A tyrosine on a loop of nuclear receptor 2C2-associated protein was the landmark of this binding site. The starting nanobody gathered several CDR2 residues around it, while CDR1 and CDR3 reached other aromatic and charged side chains of the target.

Target sequence: MSLIELHEPIIKVSSTYQRDVKNFGKQFMTDNDDETCWNSDQGSPQSILINFEENEVCPKTLICMFQGGFAGKECEIKGFINDTWETITEFYPEDSNNLQSFPLNMTEVCSKFKIIFKSSTDFYGRIIIYKLDLQE

Starting nanobody: QVQLVESGGGLVQAGGSLRLSCTASGRTSDIFDMAWFRQAPGKEREFLATVEWRDGKPYYMDSVKGRFTISRDKGKNTVYLQMDSLKPEDTAVYYCTAKALSRRIDTYWGQGTQVTVSS

Backbone model:
Amino acid sequence: MSLIELHEPIIKVSSTYQRDVKNFGKQFMTDNDDETCWNSDQGSPQSILINFEENEVCPKTLICMFQGGFAGKECEIKGFINDTWETITEFYPEDSNNLQSFPLNMTEVCSKFKIIFKSSTDFYGRIIIYKLDLQE
Amino acid sequence: QVQLVESGGGLVQAGGSLRLSCTASGRTSDIFDMAWFRQAPGKEREFLATVEWRDGKPYYMDSVKGRFTISRDKGKNTVYLQMDSLKPEDTAVYYCTAKALSRRIDTYWGQGTQVTVSS
């Protein structure tokens, strides 16, 4: 079950290519359209903040569809637990356009998550994502 | 849809120089990156250098850093590869690529231009 569809959390991204949110903004990761995407600007790291506000959740799976050539390489997801950001899982996506699933090592609930793309398969550090989800 | 045409290849003596050009036509307003690859006989295609189209920032593989220079002219929709201190092992077909960003990223390839470096 998609926690993003269920709770409609606030999503923020570290950057958007040329600040062109109309064409490449964060909303295109969750619009269920495989032809629209969030496109970051240059630089590493890039990140996504997911804030469920008053809803505390315990996701089991991170779902992500990248653009091949612009995929996260060394990545982690953190949860805000006990007033600190704790690493839930480190993950290493394949450089492809396939929908990928990453099991999460989460045993507590929290309402804020940060996905960090420490490096990218793109030489300029850019990240391109067509779909993003957290599932229980 | 983007079309790419390479030029500037040819025969050159070792230690010499060549400048390759690649001109893009069609829907060029969406060009995001342009890059150079090469393929020597019996080898896999090798990435050499890329330039980010908006700001002209280059990136080079170590194998060509210091000898090759990538640059672009946005007004002519053209990317260049200046190749200096050429060696026989630089003999290859050189390919231009462009990544265009519309609703998604599409990658376009030119047909290639032959570079032959004689000893």
């Amino acid at each position: 079950m998609s926690l993003i569809e269920l709770h409609e959390p606030i999503i923020k991204v570290s950057s958007t290519y040329q600040r062109d949110v109309k064409n490449f903004g964060k909303q295109f990761m969750t619009d269920n359209d495989d032809e629209t995407c969030w496109n970051s600007d240059q630089g590493s790291p890039q990140s996504i903040l997911i804030n469920f506000e008053e809803n505390e959740v315990c996701p089991k799976t991170l779902i992500c569809m990248f653009q091949g050539g612009f995929a996260g390489k060394e990545c982690e997801i953190k949860g805000f637990i006990n007033d600190t950001w704790e690493t839930i899982t480190e993950f290493y996506p394949e450089d492809s356009n396939n929908l990928q699933s990453f099991p999460l090592n989460m045993t507590e609930v929290c309402s804020k998550f940060k996905i960090i793309f420490k490096s990218s398969t793109d030489f300029y550090g850019r990240i391109i994502i067509y779909k993003l989800d957290l599932q229980e | 849809q983007v079309q790419l045409v390479e030029s500037g290849g040819g025969l050159v003596q070792a230690g010499g120089s060549l400048r390759l050009s690649c001109t893009a036509s069609g829907r060029t307003s969406d060009i995001f990156d342009m890059a150079w690859f090469r393929q020597a006989p019996g080898k896999e295609r090798e990435f050499l250098a890329t330039v980010e189209w908006r700001d002209g920032k280059p990136y080079y593989m170590d194998s060509v850093k210091g000898r090759f220079t990538i640059s672009r002219d946005k007004g002519k929709n053209t990317v260049y590869l200046q190749m200096d201190s050429l060696k026989p092992e630089d003999t290859a077909v050189y390919y231009c690529t462009a990544k265009a960003l519309s609703r998604r990223i599409d990658t376009y390839w030119g047909q290639g231009t032959q570079v032959t470096v004689s000893s």

That tyrosine was target Y124, and its neighbour F123 lay against binder F47 and Y59. Binder F32, K99, L101 and I105 covered a surface that included target Y17, F24, F70 and I128. Salt bridges joined binder D33, R54 and R103 to target R126, D41 and E35, respectively.

All structures and outcomes described here were predicted by computer, and none was measured. Residues are numbered sequentially along each chain, without an antibody numbering scheme. Each design was made from the best one so far, called the parent, and compared with it.

## Design 1: A100I and I105V

Two replacements were made in the binder's CDR3. A100 had no lasting contact with the target, whereas I105 rested against target Q67 and I128. Computed binding went up, and both were carried forward.

I100 also found no steady partner. V105 kept target I128 and exchanged Q67 for F70, while binder E52 gained contact with target Q42. The smaller valine may have fitted this hydrophobic patch better, but neither replacement could be credited alone.

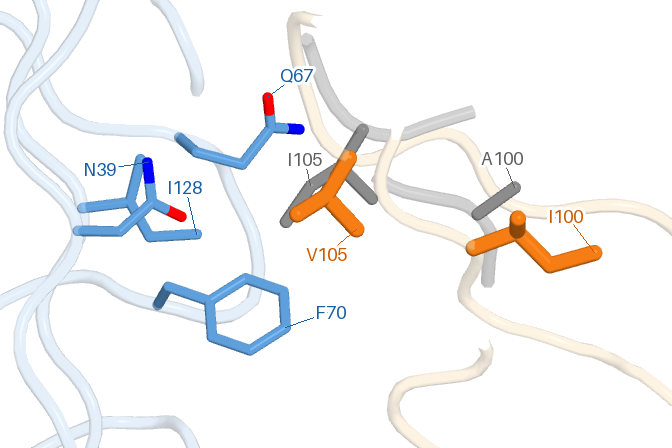
A100I and I105V, with old side chains in gray, new ones in orange, and target N39, Q67, F70 and I128 in blue. Each close-up shows one of several predicted models, with close polar atoms joined by dashes; the description keeps to bonds found in a majority of the models.

## Design 2: Y59M

Binder Y59 in CDR2, which leaned on target F123, became methionine. The design was expected to be a weaker binder, so the parent stayed.

M59 reached both F123 and Y124 of the target. Binder R103 regained its salt bridge to target E35, and binder E52 stopped packing against target Q42. A flexible chain may have been a poor substitute for a flat ring against aromatic partners, even though it touched more of them.

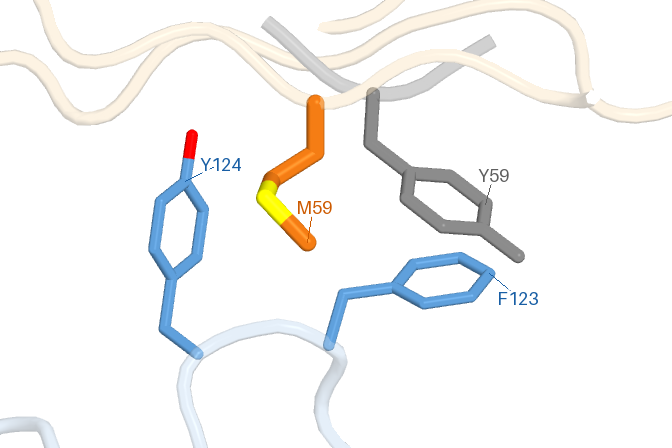
Y59M beside target F123 and Y124.

## Design 3: V51M

Methionine replaced binder V51, a CDR2 residue that only grazed target Y124. The modelled interface improved, and this design became the parent.

M51 remained just as peripheral. The hydrogen bond to target Q42 passed from binder D55 to binder K57, suggesting a small adjustment of the loop, but the contacts did not explain the gain.

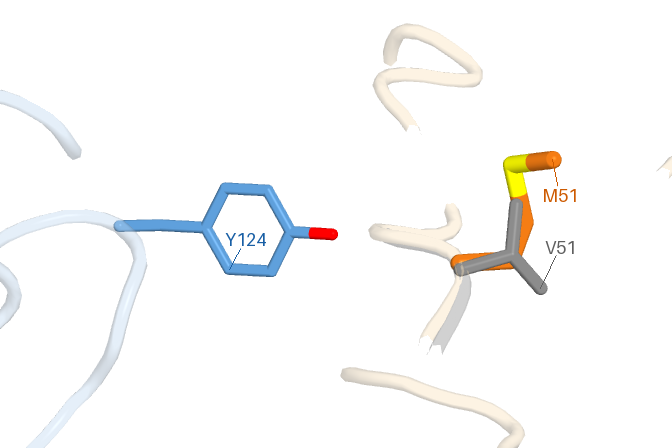
V51M with target Y124.

## Design 4: D55S

Binder D55 in CDR2, now only brushing target Q42, was changed to serine. Computed binding went down sharply, and the aspartate was retained.

S55 brushed the same glutamine, but its neighbours rearranged. Binder R54 lost its salt bridge to target D41 and met target Y17 and Q18. Target R126 lost contact with binder F32 and paired with binder E52. The aspartate may have helped position R54, which would explain how a residue with so little direct contact could matter.

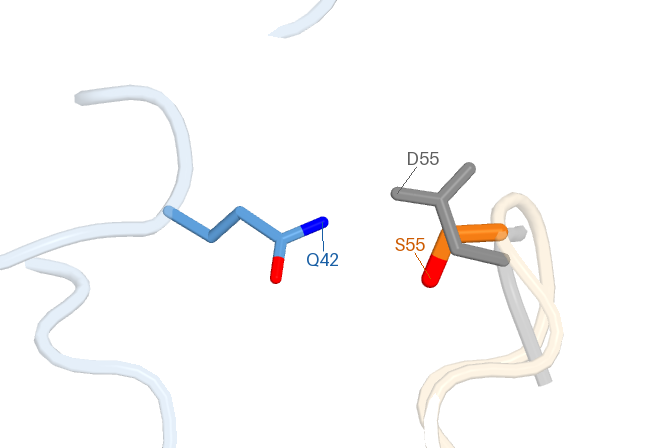
D55S near target Q42.

## Design 5: T50I

Binder T50 in CDR2 lay against target Y124 and shared a backbone hydrogen bond with it. With isoleucine in its place, the modelled interface deteriorated, and the replacement was dropped.

I50 touched target F123 and Y124, but the hydrogen bond was gone. The position probably suited a small polar residue better than a bulkier hydrocarbon, despite its aromatic surroundings.

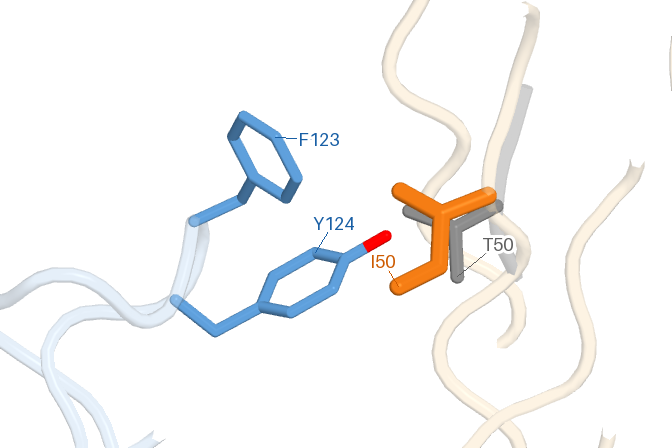
T50I with target F123 and Y124.

## Design 6: E52N

Asparagine replaced binder E52 in CDR2, which had both packing contacts and hydrogen bonds with target Q42 and Y124. The result was expected to be a stronger binder and became the parent.

N52 kept both hydrogen bonds and still lay against Y124. Binder D33 now reached that tyrosine too, and target Q42 gained packing from binder R54 and a hydrogen bond from binder D55. Binder T50 and K57 lost hydrogen bonds to target Y124 and Q42, respectively. A shorter, neutral side chain may have let its neighbours settle closer.

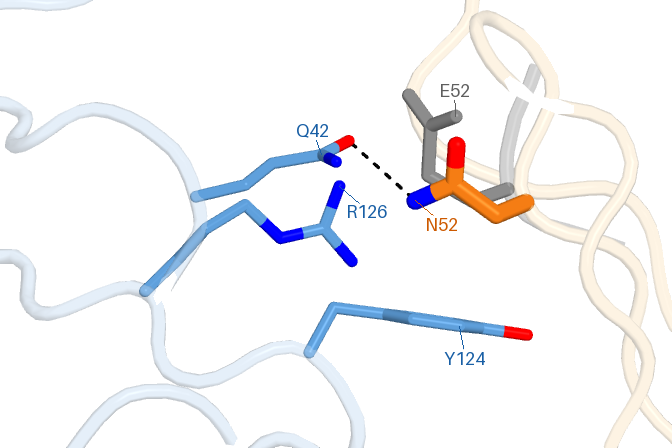
E52N among target Q42, Y124 and R126.

## Design 7: D30N and F32L

Both replacements fell in the binder's CDR1. D30 had formed a hydrogen bond with target Y17, and F32 had nestled against target Y17, F70 and R126. The modelled interface deteriorated badly, and neither was kept.

N30 lost the hydrogen bond and merely skimmed target Y17, Q18 and F24. L32 held on to target Y17 and F70 but no longer reached R126. Either loss could have contributed, and this design alone could not separate them.

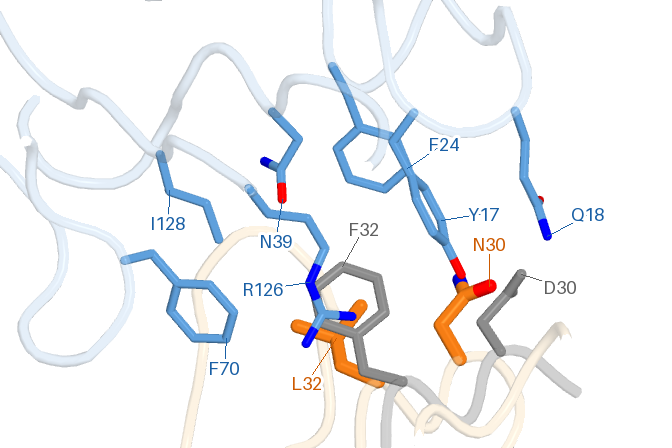
D30N and F32L with target residues including Y17, Q18, F24, F70 and R126.

## Design 8: F32L

Here leucine replaced binder F32 alone, removing the ring that met target Y17, F70 and R126. Computed binding went down, so the parent was unchanged.

L32 again missed R126, and binder D30 lost its hydrogen bond to target Y17. An aromatic face can lie against arginine's flat, charged group, which probably favored phenylalanine. The steeper fall in design 7 suggested that D30N had carried a cost of its own.

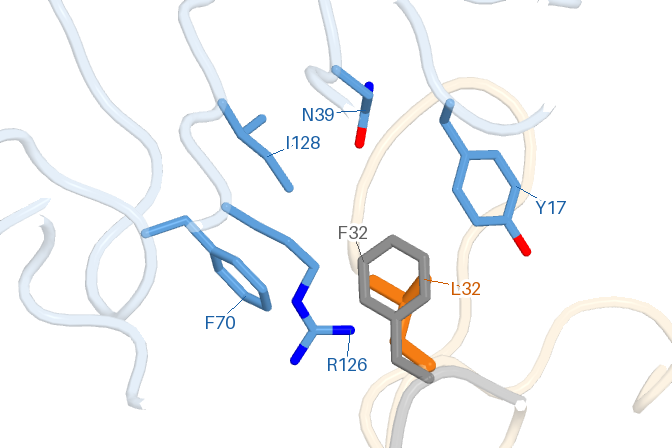
F32L among target Y17, N39, F70, R126 and I128.

## Design 9: D106Y

Binder D106 in CDR3 had no steady partner on the target and was replaced by tyrosine. This design was expected to be a much weaker binder and was set aside.

It could not be placed reliably on the target, so there were no new contacts to interpret. Perhaps the aspartate supported the shape of CDR3, but that remained a guess.

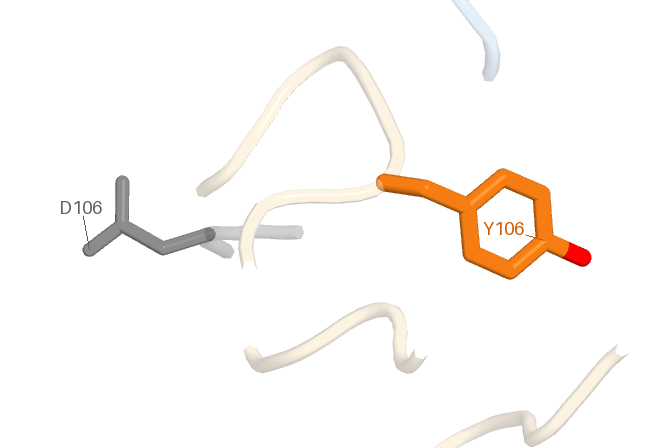
D106Y laid onto the parent's pose, with no target residue near enough to draw.

## Design 10: M51V

Binder M51, in marginal contact with target Y124, was returned to the original valine. Computed binding went up, and the valine was carried forward.

V51 stayed marginal, but binder D30 gained packing against target Y17, as did binder Y59 against target Y124. The opposite replacement had helped in design 3, before E52N. The preference at position 51 may therefore have depended on its neighbour, although its own contacts explained neither result.

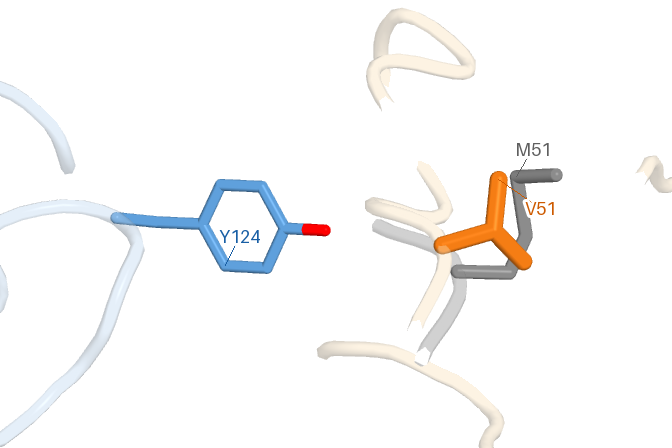
M51V beside target Y124.

## Design 11: P58L

Leucine replaced binder P58, a CDR2 residue at the fringe of target Y124. The modelled interface deteriorated, and the proline stayed.

L58 made no more contact than proline had. Binder K57 gained packing against target Y124, while binder D30 lost its packing against target Y17. Proline restricts the backbone, and may have steadied the stretch that presented K57 and Y59.

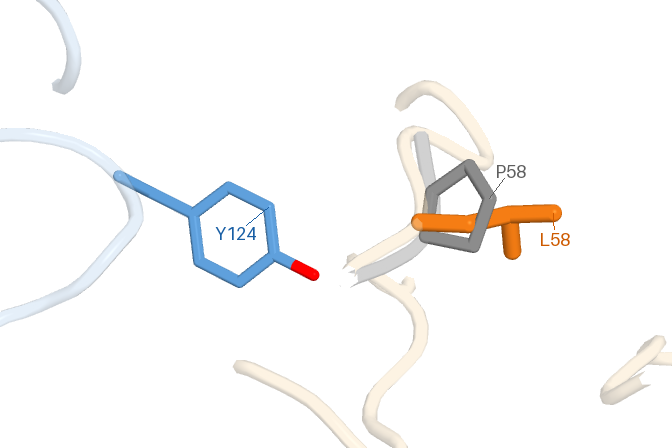
P58L near target Y124.

## Design 12: V105I and D106E

Two adjacent CDR3 side chains each grew by one carbon. Binder V105 had touched target F70 and I128 and made a backbone hydrogen bond to target Q67, while binder D106 had no stable contact. Computed binding went down steeply, and both replacements were discarded.

I105 touched all three target residues but lacked the hydrogen bond, and E106 found no partner. In CDR1, D30 and D33 lost their holds on target Y17 and Y124. Extra bulk may have shifted the binder, though either replacement could have been responsible.

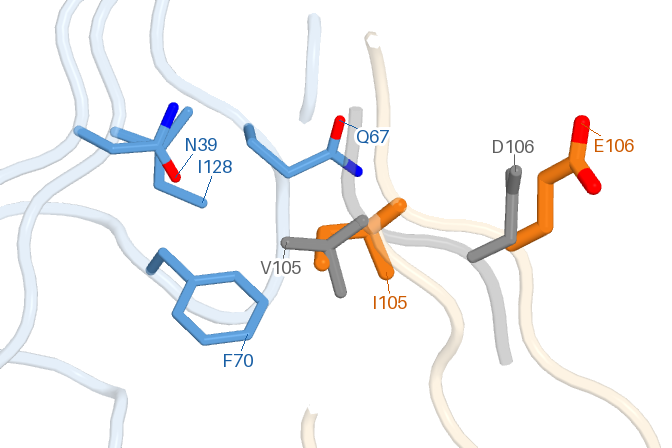
V105I and D106E with target N39, Q67, F70 and I128.

## Design 13: S102Y

Binder S102 in CDR3, which scarcely reached target F24, became tyrosine. Computed binding stayed about the same, and the parent was kept.

Y102 made the same glancing contact, and nothing changed elsewhere. The position probably faced mostly into solvent, where a large ring had room but little to do.

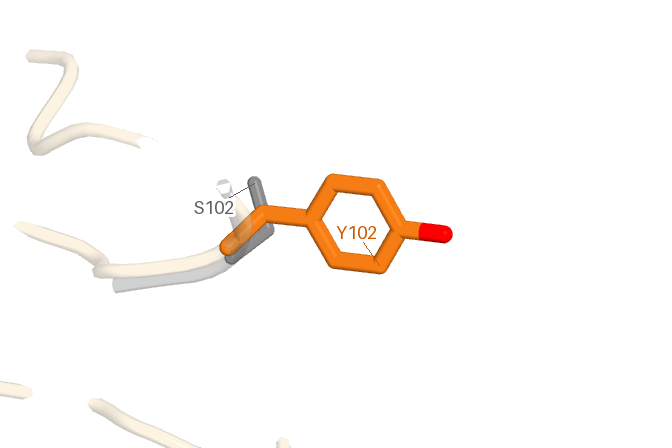
S102Y, with no target residue close enough to show.

## Design 14: L101F

Phenylalanine replaced binder L101 in CDR3, which had sat among target Y17, F24 and N39. The design was expected to be a far weaker binder, so leucine remained.

F101 kept target F24 and reached C37, but gave up Y17 and N39. Binder D30 and D33 also lost contact with target Y17 and Y124. The rigid ring was probably the wrong shape for a space that branched leucine fitted.

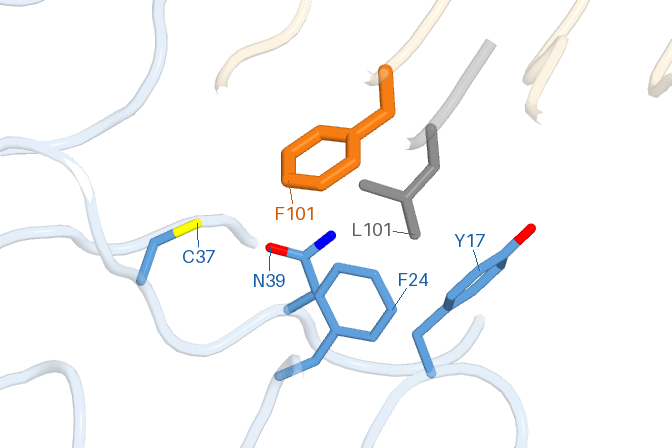
L101F among target Y17, F24, C37 and N39.

## Design 15: V51T

Binder V51, still only grazing target Y124, was exchanged for threonine, which is similar in shape but polar. The modelled interface was essentially unchanged, and valine stayed in the parent.

T51 grazed the same tyrosine. Its hydroxyl apparently neither helped nor hindered, consistent with a side chain that played little direct part at the interface.

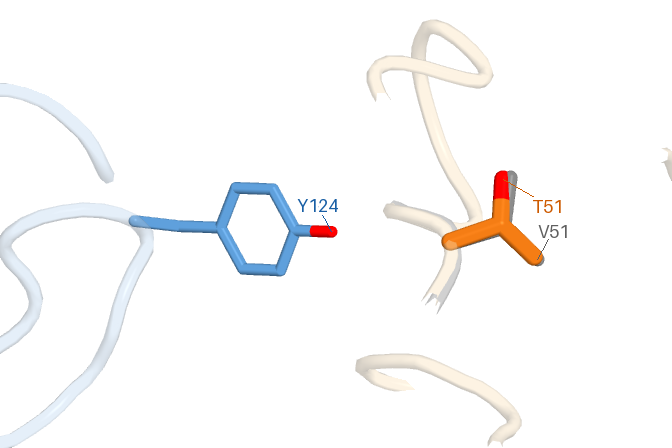
V51T with target Y124.

## Design 16: K99P

Binder K99 in CDR3 lay against target F70 and was replaced by proline. Computed binding went down by a wide margin, and the lysine was retained.

P99 had no lasting target contact, and binder D30 and D33 again let go of target Y17 and Y124. Lysine's long hydrocarbon stem can cover an aromatic ring. Proline lacked that reach and may also have distorted the base of the loop.

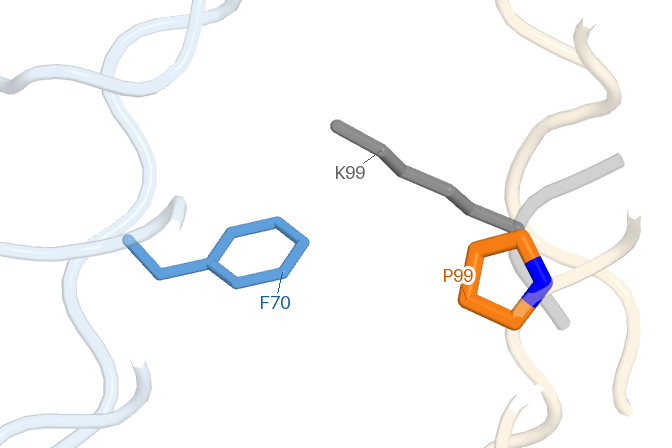
K99P beside target F70.

## Design 17: N52E and K99L

This design restored glutamate in CDR2 and introduced leucine in CDR3. Binder N52 had hydrogen bonded to target Q42 and Y124, and binder K99 had covered target F70. The modelled interface deteriorated greatly, and the parent stood.

E52 and L99 kept those same partners, yet binder D30 and D33 lost target Y17 and Y124. Design 6 suggested that glutamate accounted for some of the decline, but the share due to leucine was not isolated.

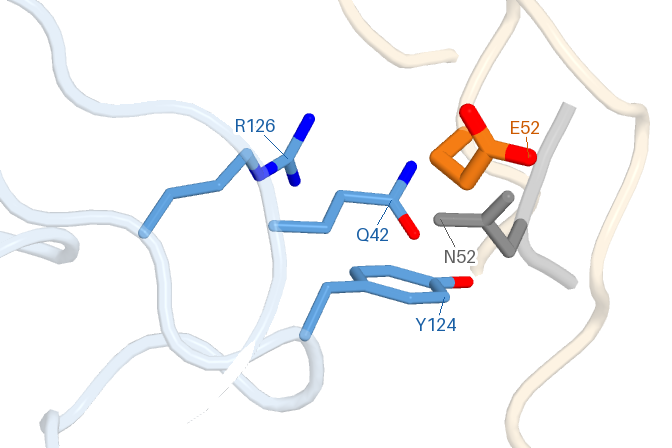
N52E with target Q42, Y124 and R126.

## The final design and the target's preferences

Design 10 was the best overall. It carried E52N, A100I and I105V, and was expected to be a much stronger binder than the starting nanobody, with a confidently predicted interface.

Final sequence: QVQLVESGGGLVQAGGSLRLSCTASGRTSDIFDMAWFRQAPGKEREFLATVNWRDGKPYYMDSVKGRFTISRDKGKNTVYLQMDSLKPEDTAVYYCTAKILSRRVDTYWGQGTQVTVSS

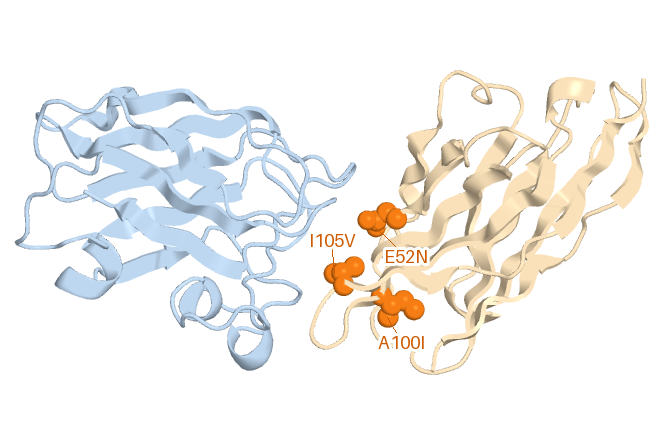
The whole final complex, with the target in pale blue, the binder in pale orange and the side chains that differ from the start as orange spheres.

Around target F123 and Y124, the predictions favored an aromatic residue at binder position 59, a small threonine at 50 and a short, neutral hydrogen-bonding side chain at 52, alongside framework F47. Binder D33 and R54 supplied opposite charges to target R126 and D41, although neither was varied.

Across target Y17, F24, F70 and I128, they favored an aromatic ring at binder position 32, leucine over phenylalanine at 101 and lysine over proline at 99. Aspartate at 30 and valine at 105 also appeared suitable, on the less direct evidence of paired replacements.

Binder positions 51 and 102 tolerated change, but sparse contact did not make a position safe, since replacing D55, P58 or D106 lowered computed binding. The predictions favored leaving those possible loop supports intact, and avoiding both extra bulk at 50 and 101 and the loss of the rings at 32 and 59.